# A nanobody against proteic killer suppression protein

A lone aspartate sits in a short loop between two helical stretches of bacterial proteic killer suppression protein. On one side lie lysine and arginine side chains, and on the other a surface rich in alanine. This was the site addressed by a series of variants of a 117-residue nanobody.

Target sequence: MIKSFKCRKTERLFEGQHVAAFSGFKRQAEKRLRILDAADTLEALAALPSNRFERLSGDRAGQYSIRVNQQWRVCFTWDEGANDVEIVDYH

Starting nanobody: EVQLVESGGGLVQPGRSLTLSCAASGSIFYHDVMGWYRQAPGKQRELVAAIIGGVTIYADSVKGRFTISRDNAKNSIYLQMNSLRPEDTALYYCARQDKSAPPFNYWGQGTQVTVSS

In silico complex, binder last:
Amino acid sequence: MIKSFKCRKTERLFEGQHVAAFSGFKRQAEKRLRILDAADTLEALAALPSNRFERLSGDRAGQYSIRVNQQWRVCFTWDEGANDVEIVDYH
Amino acid sequence: EVQLVESGGGLVQPGRSLTLSCAASGSIFYHDVMGWYRQAPGKQRELVAAIIGGVTIYADSVKGRFTISRDNAKNSIYLQMNSLRPEDTALYYCARQDKSAPPFNYWGQGTQVTVSS
Repeated sequence: MIKSFKCRKTERLFEGQHVAAFSGFKRQAEKRLRILDAADTLEALAALPSNRFERLSGDRAGQYSIRVNQQWRVCFTWDEGANDVEIVDYH
Repeated sequence: EVQLVESGGGLVQPGRSLTLSCAASGSIFYHDVMGWYRQAPGKQRELVAAIIGGVTIYADSVKGRFTISRDNAKNSIYLQMNSLRPEDTALYYCARQDKSAPPFNYWGQGTQVTVSS
């Protein structure tokens, strides 16, 4: 379950609004956010191969990600749900 | 402990349809990940479709042809397979991820689908 967003762009996309920065992959991003909201454990996210679930390191230590596509990811922290949810350009 | 039993496989001609069923012996929960995998001889097992809550996920090779669904009252999931092709020939497995265990820790024995002209 998504408990909070780090940025308004990601929040607006989750609410069904148009976000110009995400328009090229809107459907893919919306689907990944819905998957993230449906999960109540990290193991559920890891069980789906298309998520390419990762525990992040370095500057993002303590965060996790699931992929939207080859370039973009949804990043978040986990505390009984997903917090600080943000769509991030991982080019 | 949950046991999974697949049924509905068979031999069909290309372009025909089949519905696979997977019955769980125990309760399944809305947030559990349930899915269908397939494995052809000599190939790696691959995800065909999965469901978590109200969200469905499909492999690119089956999008638009296959539909996964869940019936929580019957503790069952289904795979509707339309426009079947010879490359869909495989042993199809039902799988479940349990909250208390590693990824996909319950598997059925499989049901064979053979598509031949």

Every structure described here, and every gain, loss or unchanged result, was a computational estimate rather than a measurement. Numbering runs sequentially along each chain and follows no antibody scheme. Each step was made on the best design so far, called the reference, and its swaps were carried forward only if they improved on it.

## The alanine surface and the aspartate loop

Step 1 made the swap Q97->N in CDR3, and the binder was predicted to stick to the target less well than the reference. Q97 had rested against target A47, whereas the variant could not be placed reliably. Asparagine keeps the amide but is one carbon shorter, so reach may have mattered.

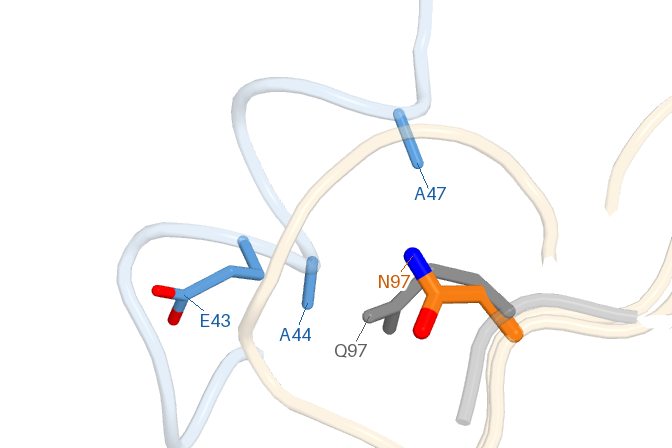
Q97->N overlaid on the earlier pose, with the old side chain gray, the new one orange and target E43, A44 and A47 blue. The close-ups each come from a single predicted structure, whose polar contacts are dashed; the description keeps to bonds found in a majority of the models.

Step 2 tried Q97->L, and the modelled interface was likely worse. No dependable pose showed whether leucine still met target A47. Since both a shorter amide and a branched hydrocarbon fell short, glutamine's combination of length and polarity seemed to suit the position.

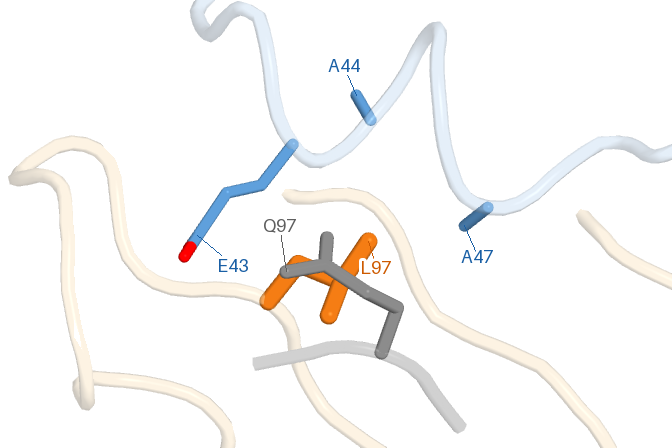
Q97->L beside target E43, A44 and A47.

Step 3 combined V55->Y in CDR2 with Q97->R, and the complex showed severely impaired predicted binding. V55 had lain against target R34 and I35, and Q97 against A47. Either larger side chain could have crowded the interface, but the new geometry was uncertain and the effects could not be separated.

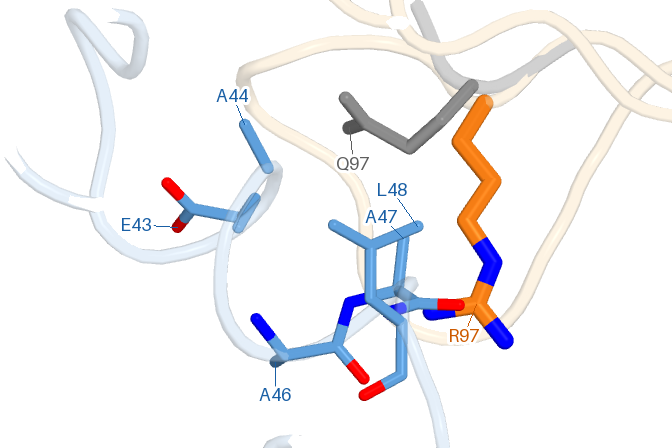
Q97->R overlaid on the earlier pose, with target E43, A44, A46, A47 and L48.

Once step 4 introduced H31->Y in CDR1, the nanobody became a far weaker binder in the prediction. Histidine had hydrogen-bonded to the backbone of target A38 and leaned on the loop aspartate, D40. No clear pose emerged, but tyrosine's longer reach probably could not reproduce that bond.

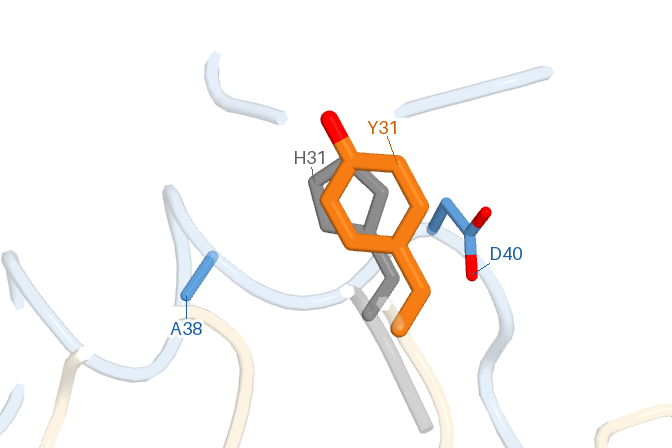
H31->Y overlaid on the earlier pose, with target A38 and D40.

Following step 5, which paired Q97->L with A101->N in CDR3, the binder was expected to bind less tightly. A101 had only grazed target E43, and the new contacts were unresolved. The leucine swap had already been unfavorable alone and may have sufficed to explain the loss.

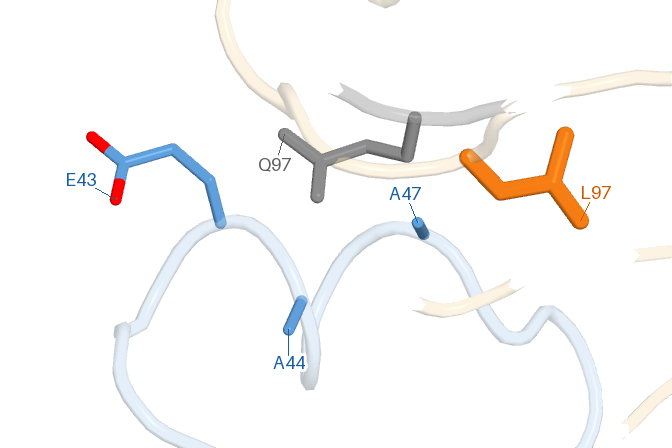
Q97->L, from the paired swap, near target E43, A44 and A47.

## The basic helix and the edges of the site

The binder of step 6, bearing I57->L in CDR2 and F104->V in CDR3, was predicted to hold the target less well. I57 had nestled against target I35 and L48, and F104 against A47. Both swaps kept nonpolar character while altering shape, which suggested a poorer fit, though no trustworthy pose showed where.

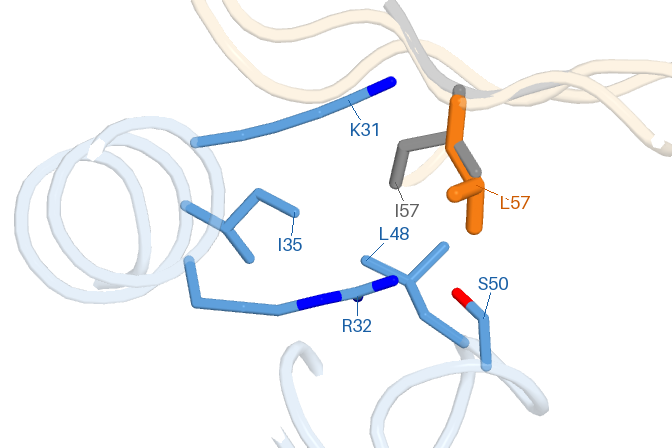
I57->L overlaid on the earlier pose, with target K31, R32, I35, L48 and S50.

Step 7 made T56->V in CDR2, and the computed interface was likely poorer than that of the reference. T56 had hydrogen-bonded to target K31 through its own backbone, which valine also possesses. The variant's placement was uncertain, and the contacts did not explain the loss.

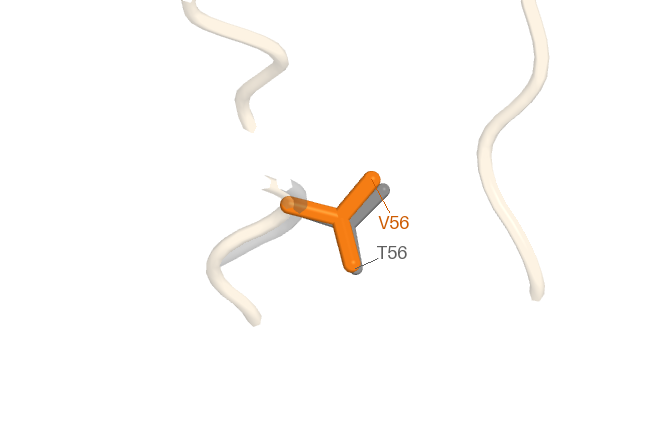
T56->V overlaid on the earlier pose, with no target residue close enough to draw.

After I57->Q and Q97->H in step 8, the complex showed impaired binding in the model. The swaps altered the side chains facing target I35, L48 and A47, and left no convincing pose. Glutamine may have given up nonpolar contact without compensation, but the histidine could equally have been responsible.

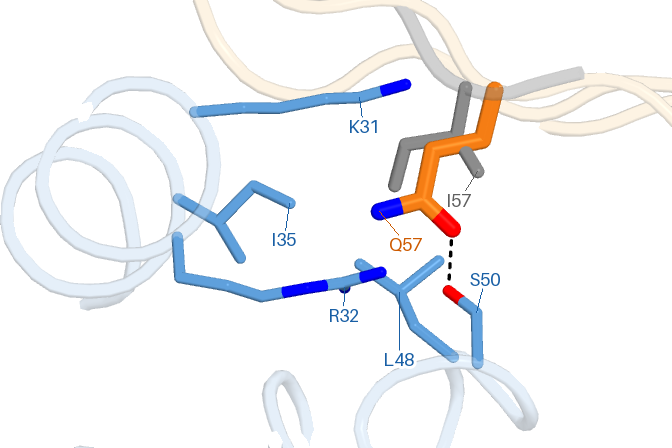
I57->Q among target K31, R32, I35, L48 and S50.

With A101->R in step 9, the nanobody became a weaker predicted binder. Alanine had been at the very edge of contact with target E43. Arginine can pair with glutamate, but no reliable structure supported such a pair here, and a nearby opposite charge was apparently not enough.

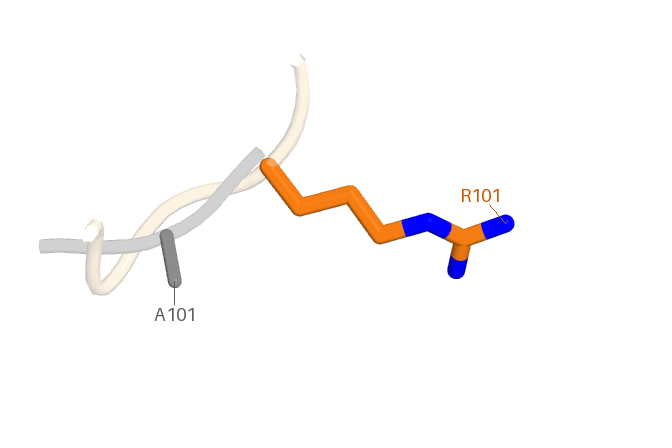
A101->R, with no target residue within drawing range.

Following G54->D in CDR2 at step 10, the binder was expected to bind more tightly, and it became the reference. Glycine had brushed target R34. Aspartate made no lasting contact, although binder I52 gained one with target I35. A small shift of the loop, or longer-range attraction to the basic helix, might have accounted for the gain.

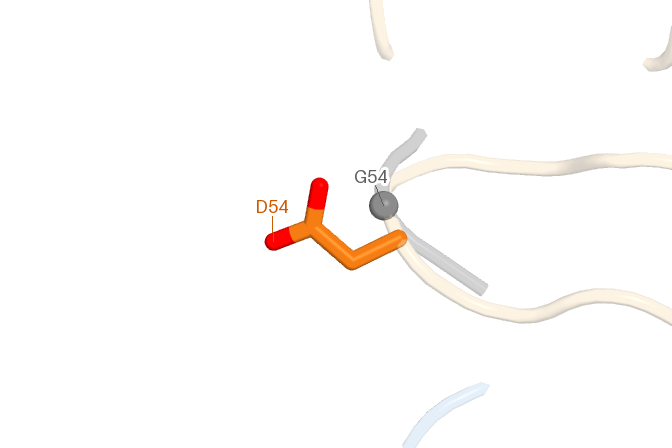
G54->D, with no target residue near enough to show.

Step 11 brought I57->E together with K99->R in CDR3, and this binder was predicted to stick better than the reference. Both swaps were kept. Where isoleucine had touched target I35 and L48, glutamate lay along target K31, formed salt bridges with K31 and R32, and hydrogen-bonded to S50.

Binder K99, bridged to target D40 in the starting design, had by then retained only a slight touch on D40 and T41. Arginine made the salt bridge again. Binder V33 also gained contact with target A47, and Q97 with A44. Charge pairing at two separate places plausibly helped, but neither swap was tested alone.

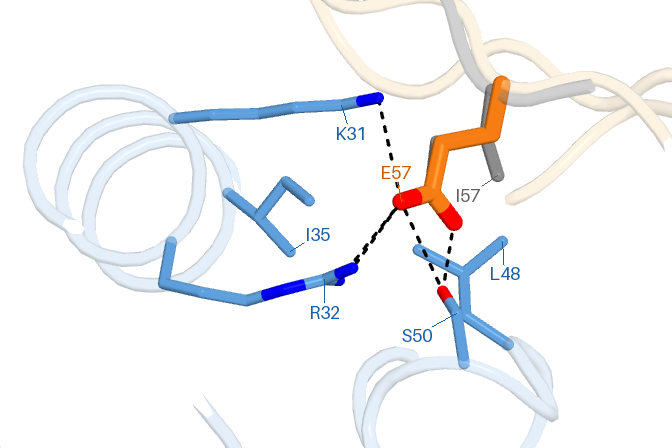
I57->E among target K31, R32, I35, L48 and S50.

For G53->M in CDR2 at step 12, the modelled interface was likely far worse. Glycine had just reached target A38, and the variant found no well-defined pose. There may have been no room for a long side chain, or the loop may have needed glycine's flexibility.

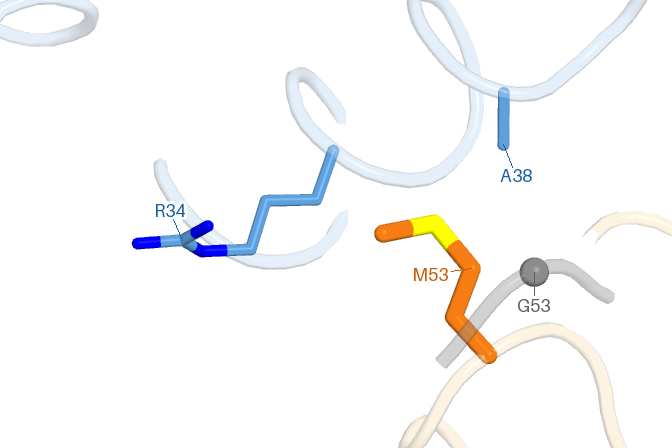
G53->M beside target R34 and A38.

Following I52->F in CDR2 at step 13, predicted binding was greatly impaired. Isoleucine had fitted against target I35, A38 and A39. The ring's position could not be established, but a rigid aromatic group was probably too bulky for this close nonpolar fit.

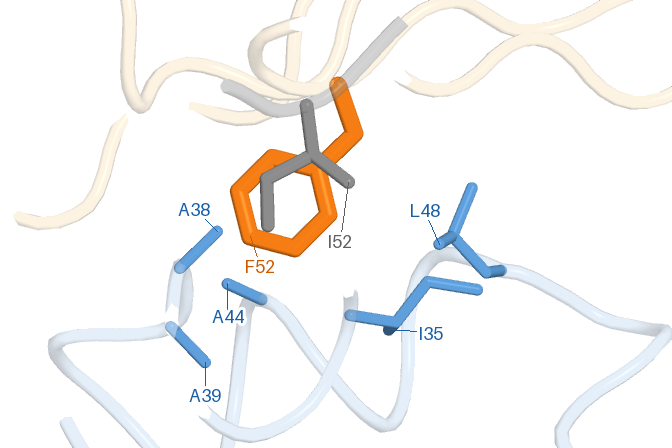
I52->F with target I35, A38, A39, A44 and L48.

## CDR3 along the alanine-rich helix

Once step 14 introduced P103->M, the nanobody became a tighter binder in the model and took over as the reference. Proline had by then lost steady contact with the target, and methionine only skimmed target A47. The backbone of binder R99 gained a hydrogen bond to target T41, while binder V33 lost its contact with A47. The benefit may have come from letting CDR3 settle differently without the proline ring.

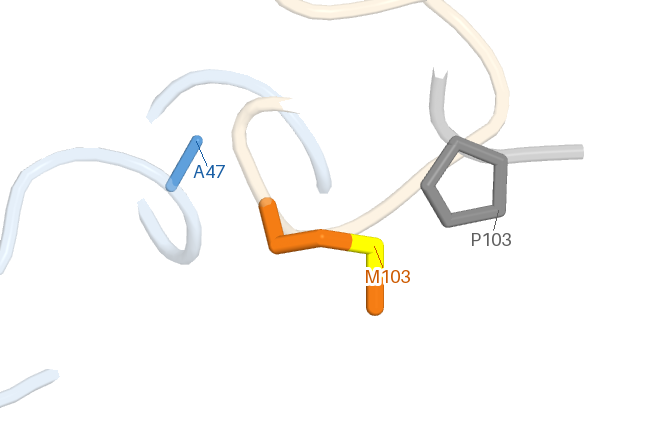
P103->M near target A47, with the old binder overlaid on the new pose.

After S100->D in step 15, the binder was expected to bind about as tightly as the reference, and serine stayed. Both side chains made only glancing contact with target E43. The added negative charge was presumably too peripheral to matter.

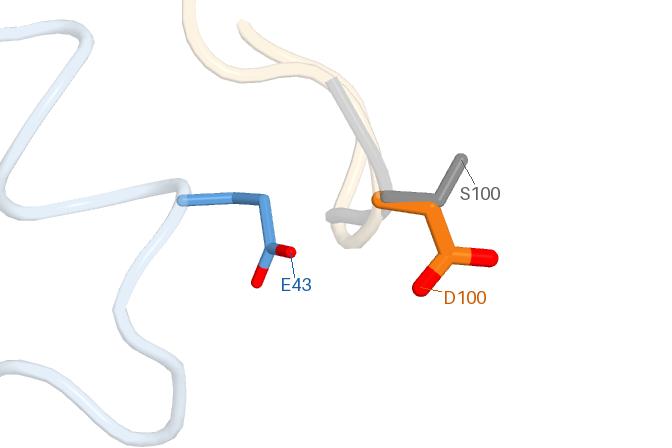
S100->D beside target E43.

The binder bearing P102->N in step 16 was predicted to stick far less well. Proline had lightly touched target E43, A46 and A47. Asparagine pressed against A46, and the hydrogen bond between binder R99 and target T41 disappeared. A polar amide may have been hard to accommodate against this surface.

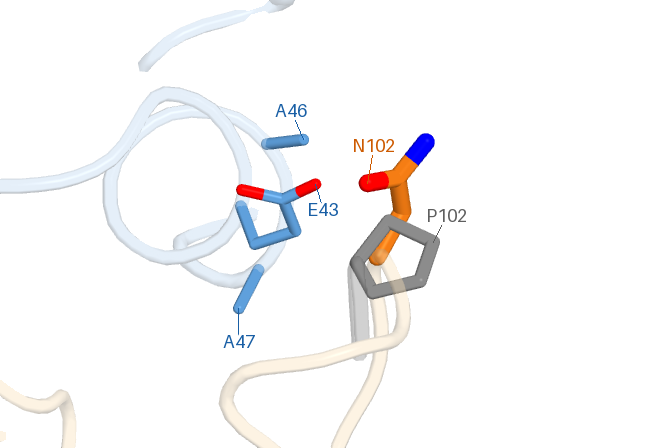
P102->N with target E43, A46 and A47.

Step 17 tested Q97->H alone, and the computed interface was likely much worse. Glutamine had contacted target A44 and A47. Histidine kept both, added E43 and hydrogen-bonded to its backbone, but binder R99 again lost its bond to target T41. The ring perhaps obtained its extra contacts at the expense of the surrounding loop's fit.

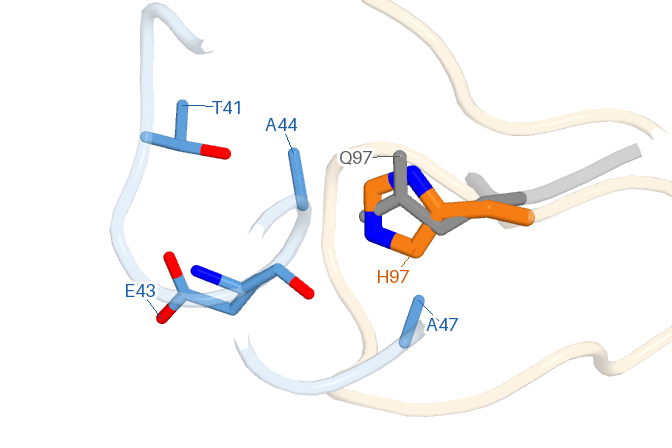
Q97->H with target T41, E43, A44 and A47.

With P102->A in step 18, the nanobody was predicted to be neither a tighter nor a weaker binder, and the reference stood. Alanine retained proline's faint contacts with target E43, A46 and A47. Binder D32 came near the like-charged target D40, and the bond between binder R99 and target T41 was lost here too. Losing that bond was therefore unlikely to explain, by itself, the large declines in the two preceding steps.

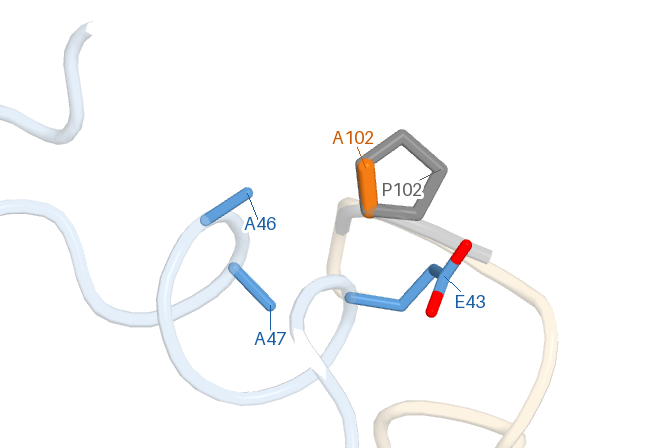
P102->A with target E43, A46 and A47.

## The whole interface

The best design was that of step 14, carrying G54->D, I57->E, K99->R and P103->M. Its predicted binding was far better than that of the start, and its interface was modelled with confidence.

Final nanobody: EVQLVESGGGLVQPGRSLTLSCAASGSIFYHDVMGWYRQAPGKQRELVAAIIGDVTEYADSVKGRFTISRDNAKNSIYLQMNSLRPEDTALYYCARQDRSAPMFNYWGQGTQVTVSS

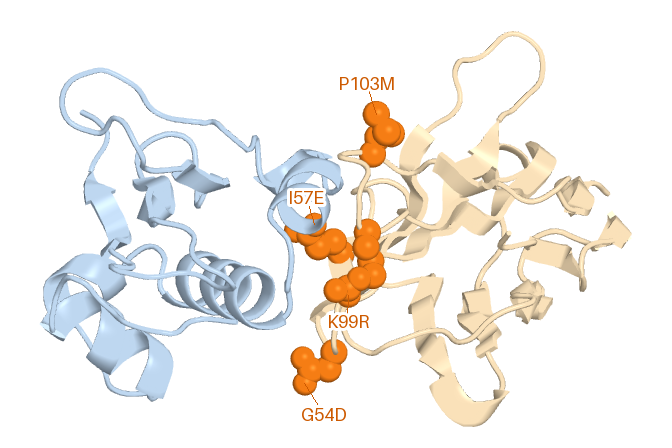
The final complex, with the target pale blue, the binder pale orange and the side chains that differ from the start as orange spheres.

The predictions favored a closely fitted nonpolar center flanked by complementary charges. In the center, the aliphatic binder residues I52 and V55 covered the region around target I35, while V33 met A44 and framework L47 met P49. On the flanks, an acidic side chain at binder position 57 paired with target K31 and R32, and arginine at 99 paired with D40. Hydrogen bonds joined binder H31 to the backbone of target A38, and the backbone of binder T56 to target K31. Glutamine at 97, against target A44 and A47, was preferred to every replacement tried.

Away from the main contacts, the models favored aspartate at binder position 54 and methionine at 103, and accepted serine or aspartate at 100 and proline or alanine at 102. They argued most strongly against the larger side chains tried at 31, 52 and 53, histidine at 97 and asparagine at 102, and also disfavored valine at 56 and arginine at 101.